The target was calcineurin subunit B from Tubulinosematidae.

Target sequence: MGNTTSDLTNDEIEDLTTWTTFTPKEIEVIFDRFNELDIRNNGYLSFTELMRLPEFHSNPLAPLFIREIERIVDYNNISFPHFLEILEIFSVRKDAKHRILFLFKVFDLNNENRLCKHVLRKIAFMIGSTDFYSVLKDYDLENKGYLNYKDFTKFYYNENVDEVLAFDYSKHIPKRKWLNFRELIRFLFGI

Starting minibinder sequence: SNDDSVFPRADLLILGVHQGASAESLRRLYERMRRAGEVDEFRAVANSLDPGSEAYRILMDILA

Predicted starting complex, target first:
């Protein structure tokens, strides 16, 4: 086994630190994680491998999160720069609008740019929380029968969803915890 | 010497474009790609962009 964490060249680390919010140390730690996930050792993650992250394991919304990630990074395979781009969406240094849009699109089951009652009930059923539906339906202040992006943004901020969904990669990264999706599900589940 | 990148430099270029990287930093990546014989890959990324975009103009200027 070589020191595969040193497979990134200094030029690559420099570009990645310049073009993302990550420090060189964070990039090396994330690269180690990427290589652990790349069980086929071919330099790419498949969406199957991404689904095996502990953050997605037993997450009833995981297929929807993966679908939105796939839309963001193209259909093929997740190279290391793509993986960094995905993780940065959830960084506290990135504008919360990116995370709000990501989650809105995850919930937008019919790709209608609106969360109608049927969609909200379906999401509530999937996560096992009738309280989720009750909370979200009240953000339809104009009684349209659905939440648009503006209504969802009010929900997101008023319920402090960003405190749960955003991740601070500068503090420390627990060895098995790279995204807050598990905490988001706990929040949405009402526990 | 050691061209041991573990991912295609085109994917790094795409990241730089998405993040609004400066022309200077993109030119540095181009020079590394040129030395590695990857000019066609750089051009393919450039040609995939909206021709009216600033990113397209920057990459085409670098190729010129």
């Amino acid at each position: 086994m070589g020191n595969t964490t040193s497979d990134l060249t200094n030029d690559e680390i420099e570009d990645l630190t310049t073009w993302t919010t990550f420090t060189p140390k964070e990039i090396e730690v994330i690269f180690d994680r990427f290589n652990e996930l790349d069980i086929r050792n071919n330099g790419y993650l498949s969406f199957t491998e991404l689904m095996r992250l502990p953050e997605f394991h037993s997450n009833p919304l995981a297929p929807l999160f993966i679908r939105e990630i796939e839309r963001i990074v193209d259909y093929n395979n997740i190279s290391f720069p793509h993986f960094l781009e995905i993780l940065e969406i959830f960084s506290v240094r990135k504008d919360a609008k990116h995370r709000i849009l990501f989650l809105f699109k995850v919930f937008d089951l019919n790709n209608e740019n609106r969360l109608c009652k049927h969609v909200l009930r379906k999401i509530a059923f999937m996560i096992g929380s009738t309280d989720f539906y009750s909370v979200l339906k009240d953000y339809d202040l104009e009684n349209k029968g659905y939440l648009n992006y503006k209504d969802f943004t009010k929900f997101y901020y008023n319920e402090n969803v960003d405190e749960v969904l955003a991740f601070d990669y500068s503090k420390h990264i627990p060895k098995r915890k790279w995204l807050n999706f598990r905490e988001l599900i706990r929040f949405l589940f009402g526990i | 010497s050691n061209d041991d990148s573990v991912f295609p430099r085109a994917d790094l270029l795409i990241l730089g474009v998405h993040q609004g990287a400066s022309a200077e930093s993109l030119r540095r990546l181009y020079e590394r790609m040129r030395r590695a014989g990857e000019v066609d890959e750089f051009r393919a990324v450039a040609n995939s962009l909206d021709p009216g975009s600033e990113a397209y103009r920057i990459l085409m200027d670098i190729l010129a």

All structures and effects on binding described here were predicted by computation, and none was measured in an experiment.

The first design changed leucine 15 to tyrosine in the binder's first helix, and was expected to reduce affinity. The leucine had rested against the target's Thr20, Pro81 and Glu85. Tyrosine kept those partners, reached target Leu16 and Trp19, and hydrogen bonded to target Glu88, but binder His18 lost its hydrogen bond and packing with target Glu85. The larger ring may have gained its contacts at a neighbor's expense. The starting sequence remained the working design.

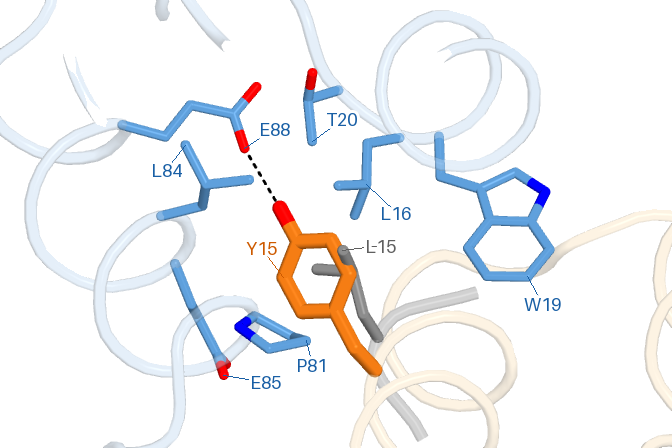
Leucine 15 to tyrosine near target Leu16, Trp19, Thr20, Pro81, Glu85 and Glu88, with the old side chain in gray, the new one in orange and target residues in blue. Here and below, any dashes link polar atoms that lie close in one sampled model; the text follows the consensus of the predictions, so the two can differ.

Mutating leucine 12 to phenylalanine, in the same helix, was expected to enhance affinity. Leucine had touched the target's Asp15, Leu16 and Trp19, whereas the ring lay against its Glu12, Leu16 and Pro81. Binder Phe7 gave up target Glu12 and Pro81 and moved onto target Phe31, while binder Leu15 picked up target Trp19. The new ring probably filled the nonpolar surface between target Leu16 and Pro81 better, letting its neighbors settle nearby. This became the working design.

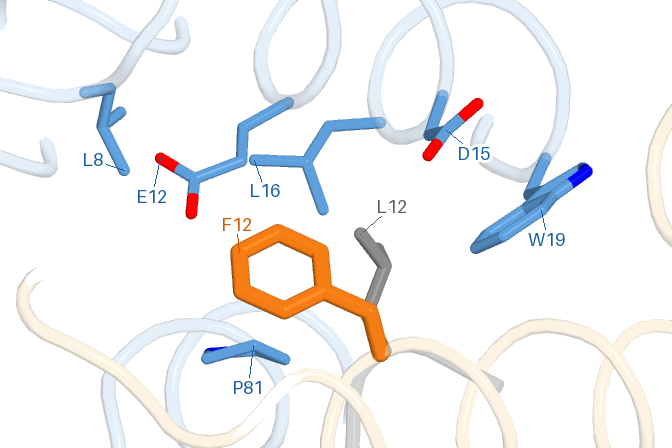
Leucine 12 to phenylalanine, with target Glu12, Asp15, Leu16, Trp19 and Pro81.

The next design combined phenylalanine 7 to glutamate, phenylalanine 12 to leucine and leucine 15 to phenylalanine, and a large reduction in affinity was expected. Phe7, in the binder's N-terminal loop, had nestled among target Leu8, Phe31, Phe34, Gly43 and Phe80, where glutamate found no lasting partner. Binder Leu12 returned to its earlier contacts, binder Phe15 added target Leu16 and Thr20, and the binder shifted on the target. A charge is a poor substitute for a ring in such a hydrophobic patch, although the loss could not be assigned to any one mutation. None was kept.

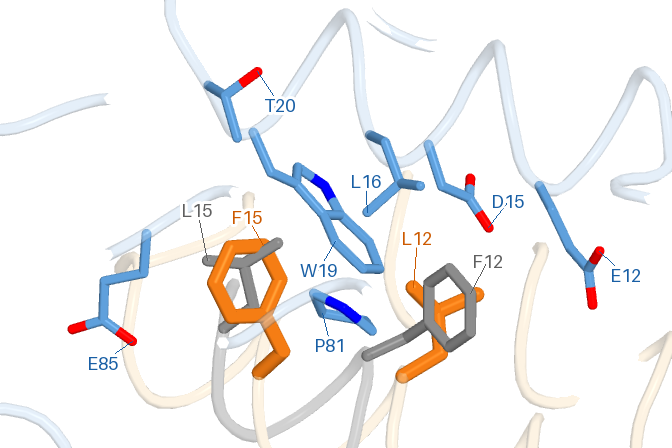
Leucine 15 to phenylalanine and phenylalanine 12 to leucine, with target Asp15, Leu16, Trp19, Thr20, Pro81 and Glu85.

Enhanced affinity was expected from valine 6 to arginine, in the N-terminal loop. Valine had only grazed target Thr5. Arginine formed a hydrogen bond with target Asn35 and a salt bridge with target Asp38, so its length and positive charge appeared to put an underused position to work. It joined Phe12 in the working design.

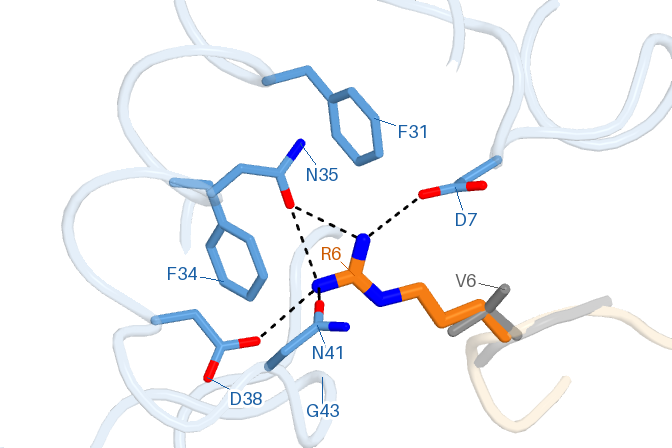
Valine 6 to arginine, with target Phe31, Phe34, Asn35 and Asp38.

Glutamine 19 to lysine, late in the first helix, was expected to leave affinity about the same. Both side chains lay against target Trp19. Glutamine had hydrogen bonded to target Glu88 and Lys94, whereas lysine formed a salt bridge with Glu88 but brought its charge close to that of Lys94. Attraction and repulsion may have canceled, and binder Ser25 and Leu29 also lost their packing on the tryptophan. The working design kept glutamine.

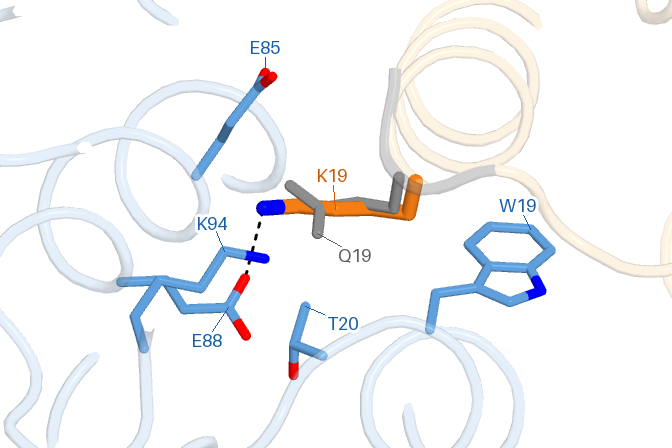
Glutamine 19 to lysine, with target Trp19, Glu88 and Lys94.

With leucine 15 to methionine, little change in affinity was expected. Methionine preserved leucine's contacts with target Trp19, Thr20, Pro81 and Glu85 and added target Leu16, while binder Leu29 slipped off the tryptophan. A flexible, nonpolar chain seemed to fit here more easily than tyrosine had, but offered no clear advantage, and leucine stayed.

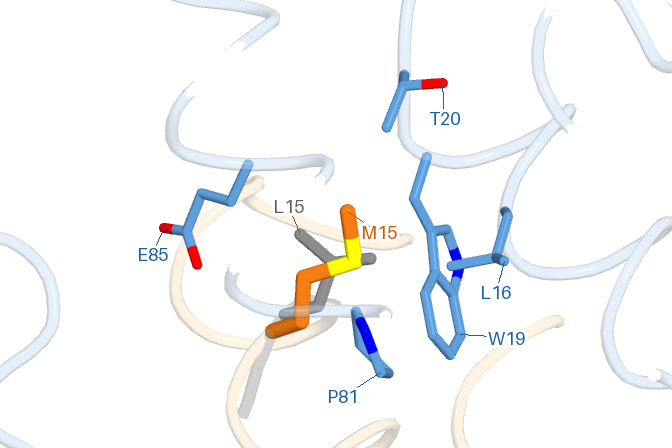
Leucine 15 to methionine, with target Leu16, Trp19, Thr20, Pro81 and Glu85.

Arginine 6 to glutamate, phenylalanine 12 to leucine and arginine 28 to alanine were made together and were expected to reduce affinity sharply. Glutamate lost the arginine's bonds to target Asn35 and Asp38 and lay instead along target Ser6, Asp7, Leu8 and Phe31. Binder Leu12 no longer reached target Pro81, and binder Phe7 left target Phe31 and Phe34 for the site Phe12 had occupied. Position 28, in the second helix, had no steady target contact with either side chain. The rearranged loop was a plausible cause, but the mutations' effects could not be separated, and all were dropped.

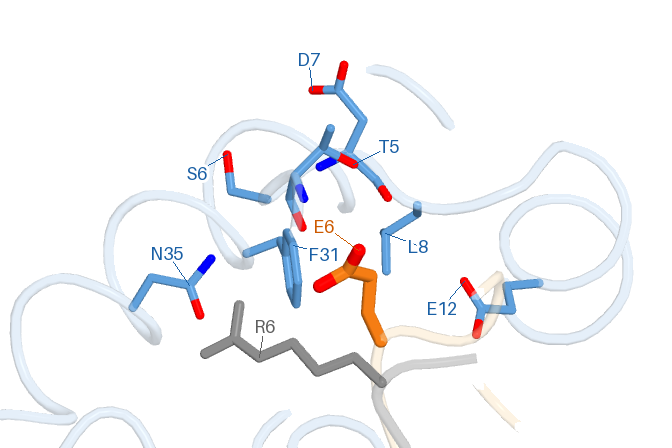
Arginine 6 to glutamate, with target Ser6, Asp7, Leu8, Glu12, Phe31 and Asn35.

Changing glycine 16 to alanine in the first helix was expected to have essentially no effect on affinity. Glycine had scarcely reached target Trp19, and the added methyl group packed against it. Binder Phe12 also gained contact with that tryptophan, while binder Ser25 lost its packing there. The contacts seemed to be redistributed without a net benefit, and the working design was unchanged.

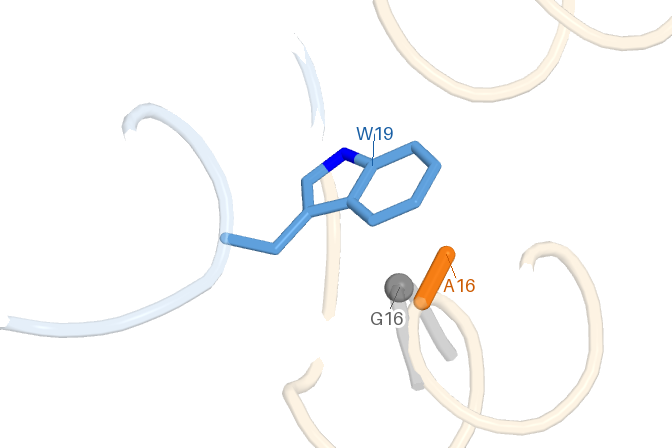
Glycine 16 to alanine, beside target Trp19.

A design carrying aspartate 4 to glycine, serine 5 to arginine and aspartate 11 to glutamate was expected to match the working design in affinity. Loop position 4 had no stable contact before or after. At position 5, a salt bridge to target Glu12 replaced serine's hydrogen bond to the same residue. In the first helix, glutamate kept aspartate's hydrogen bond to target Tyr44 and its packing on target Ser79, but lost the hydrogen bond to that serine and the contact with target His82. A gain in the loop may have offset a loss in the helix. The set was not adopted.

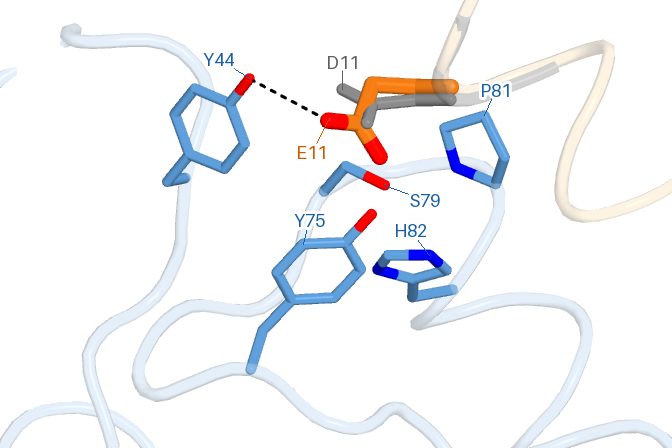
Aspartate 11 to glutamate, with target Tyr44, Ser79 and His82.

Leucine 29 to tyrosine, in the second helix, was expected to reduce affinity substantially. Like leucine, tyrosine lay on target Trp19, and it also reached target Asp15, while binder Ser25 lost its packing on the tryptophan. The bulky ring may have crowded this area, although such modest contact changes did not explain so large an effect. Leucine was retained.

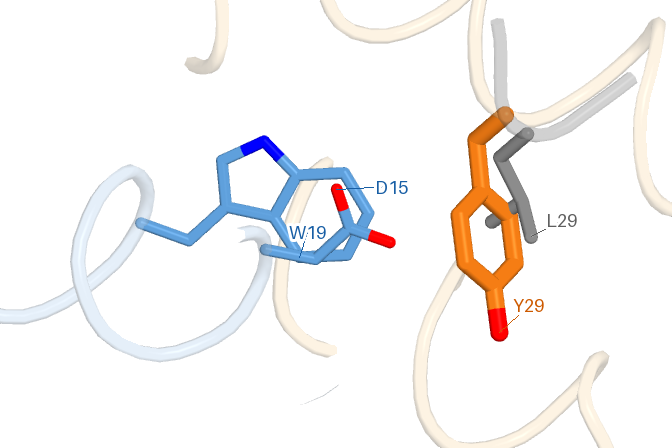
Leucine 29 to tyrosine, with target Asp15 and Trp19.

A steep drop in affinity was expected for serine 25 to valine, also in the second helix. Serine had both touched target Trp19 and hydrogen bonded to it, whereas valine, lacking a hydroxyl, could only touch it. Farther away, binder Arg6 lost its salt bridge to target Asp38, and binder Asp11 left target His82. The small polar side chain probably helped to seat the binder against the tryptophan, and it stayed in the working design.

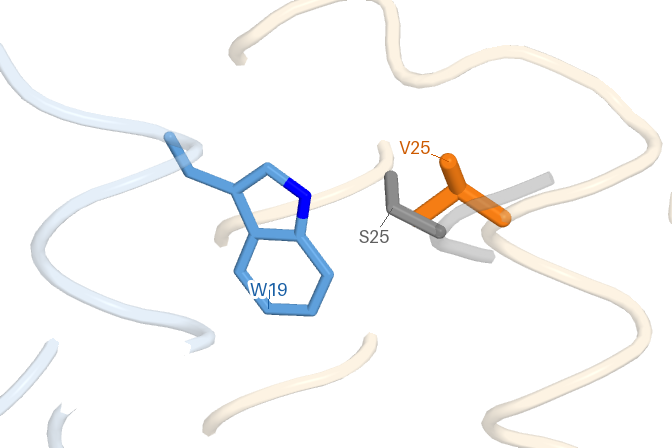
Serine 25 to valine, beside target Trp19.

Mutating phenylalanine 7 to asparagine was expected to reduce affinity greatly. Asparagine lost the ring's whole hydrophobic site, including target Phe31, Phe34 and Phe80, and merely brushed target Tyr44. The binder moved on the target, and the salt bridge from binder Arg6 to target Asp38 broke. The binder had also moved in the design with glutamate here, which suggested that the aromatic ring anchored the loop. Phe7 was kept.

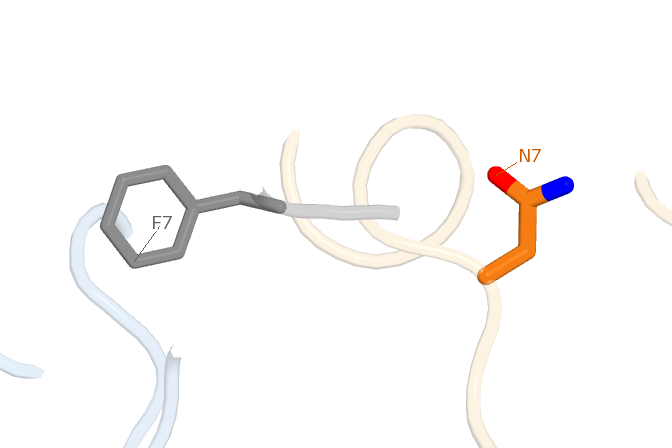
Phenylalanine 7 to asparagine, with the old binder overlaid on the new pose and no target residue near enough to be drawn.

For arginine 6 to tyrosine, phenylalanine 12 to leucine and arginine 32 to glutamine together, the expected affinity was greatly reduced. Tyrosine kept a hydrogen bond to target Asn35 and packed against target Leu8, Phe31 and Gly43, but could not replace the salt bridge to target Asp38. Binder Phe7 left target Phe31, Phe34 and Phe80, and binder Leu12 touched target Asp15 and Trp19 in place of the ring's partners. In the second helix, Arg32 had lain against target Asp11 and formed a salt bridge with target Asp15, which glutamine hardly reached. Any of these losses could have contributed, and the design was set aside.

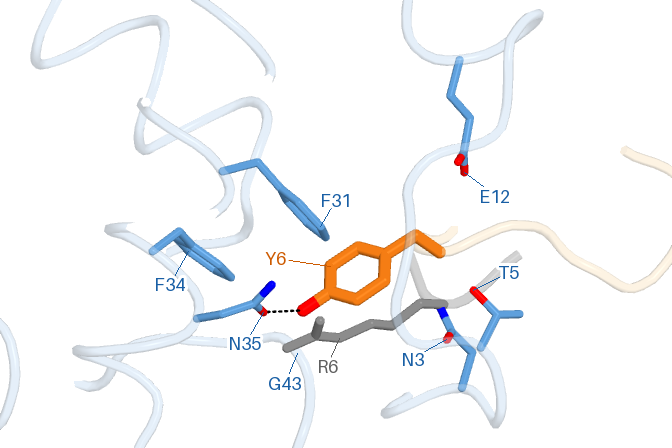
Arginine 6 to tyrosine, with target Glu12, Phe31, Phe34, Asn35 and Gly43.

Arginine 32 to asparagine, made alone, was expected to reduce affinity severely. The short, neutral side chain held on to neither target Asp11 nor Asp15. The binder's loop also rearranged: Arg6 traded target Asp38 for hydrogen bonds to the backbone of target Ser6 and Asp7, and Phe7 left target Phe31 and Phe34. Reaching the acidic pair apparently called for a long, positive side chain, which may also have steadied the wider interface. Arg32 remained.

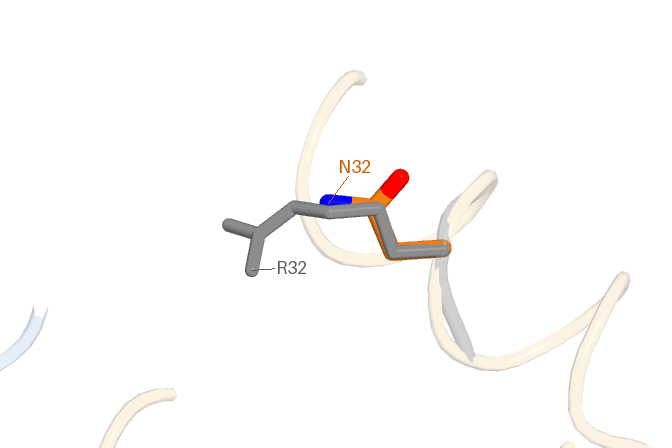
Arginine 32 to asparagine, with the old binder overlaid on the new pose and no target residue within drawing range.

Glutamine 19 to tryptophan was expected to bring a large reduction in affinity. The new ring packed on target Glu85, giving up glutamine's contact with target Trp19 and its hydrogen bonds to target Glu88 and Lys94. Binder Ser25 also stopped packing on the target's tryptophan. This charged area seemed to suit a slender chain with a polar tip, such as glutamine or lysine, better than a bulky ring. The mutation was discarded.

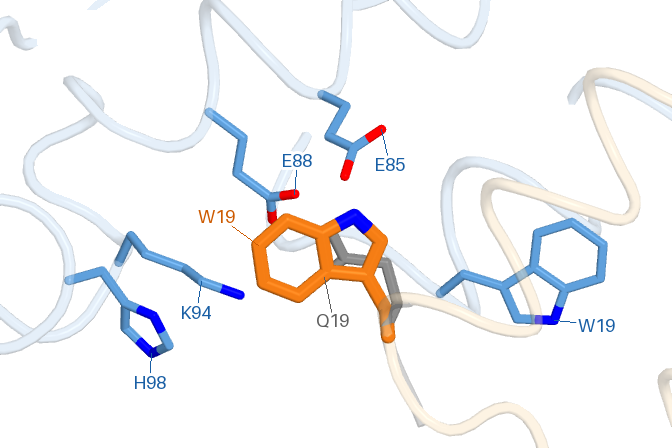
Glutamine 19 to tryptophan, with target Trp19, Glu85, Glu88 and Lys94.

Aspartate 4 to glycine, serine 5 to arginine and glutamine 19 to lysine were together expected to enhance affinity. Position 4 again had no steady contact, and binder Arg5 replaced serine's hydrogen bond with a salt bridge to target Glu12. Binder Lys19 lay on target Trp19 and paired with target Glu88, still close to target Lys94. Lysine alone had made little difference, as had the two loop mutations alongside Glu11, so no single mutation could be credited. The added positive charge may have suited the target's many acidic residues. All three entered the working design.

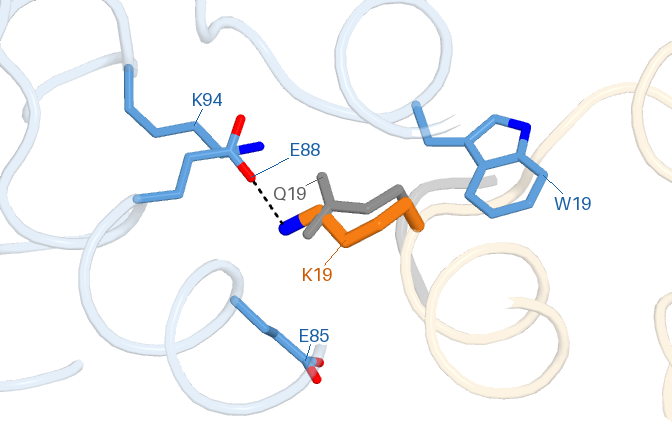
Glutamine 19 to lysine, with target Trp19, Glu85, Glu88 and Lys94.

That design was the best overall, carrying Gly4, Arg5, Arg6, Phe12 and Lys19. Its interface was predicted with confidence, and it was expected to enhance affinity greatly over the starting binder.

Final sequence: SNDGRRFPRADFLILGVHKGASAESLRRLYERMRRAGEVDEFRAVANSLDPGSEAYRILMDILA

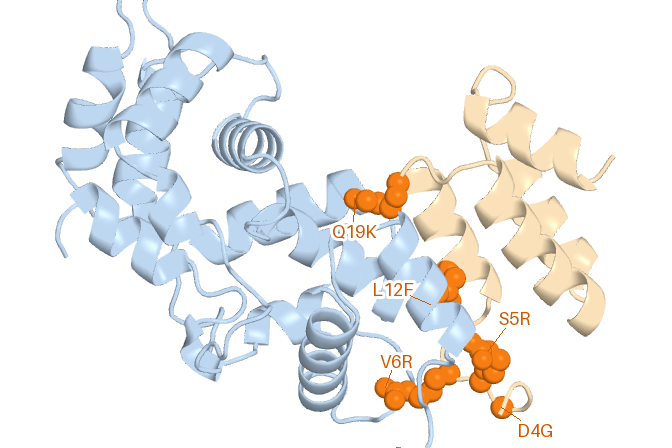
The whole final complex, with the target in pale blue, the binder in pale orange and the side chains that differ from the start as orange spheres.

Overall, the predictions favored a binder with a hydrophobic center: Phe7 against target Phe31, Phe34 and Phe80, Phe12 against target Leu16 and Pro81, and leucine or methionine at position 15. Around it they favored long, positive side chains, with binder Arg6 reaching target Asn35 and Asp38, and binder Arg32 reaching target Asp15. Binder Arg5 and Lys19, facing target Glu12 and Glu88, were favored only in combination with each other and Gly4. At target Trp19, they favored keeping the hydrogen bond from binder Ser25. The changes to avoid were polar residues at binder position 7, valine at 25, a short neutral residue at 32, and bulky aromatic rings at 15, 19 or 29, even when a ring made new contacts.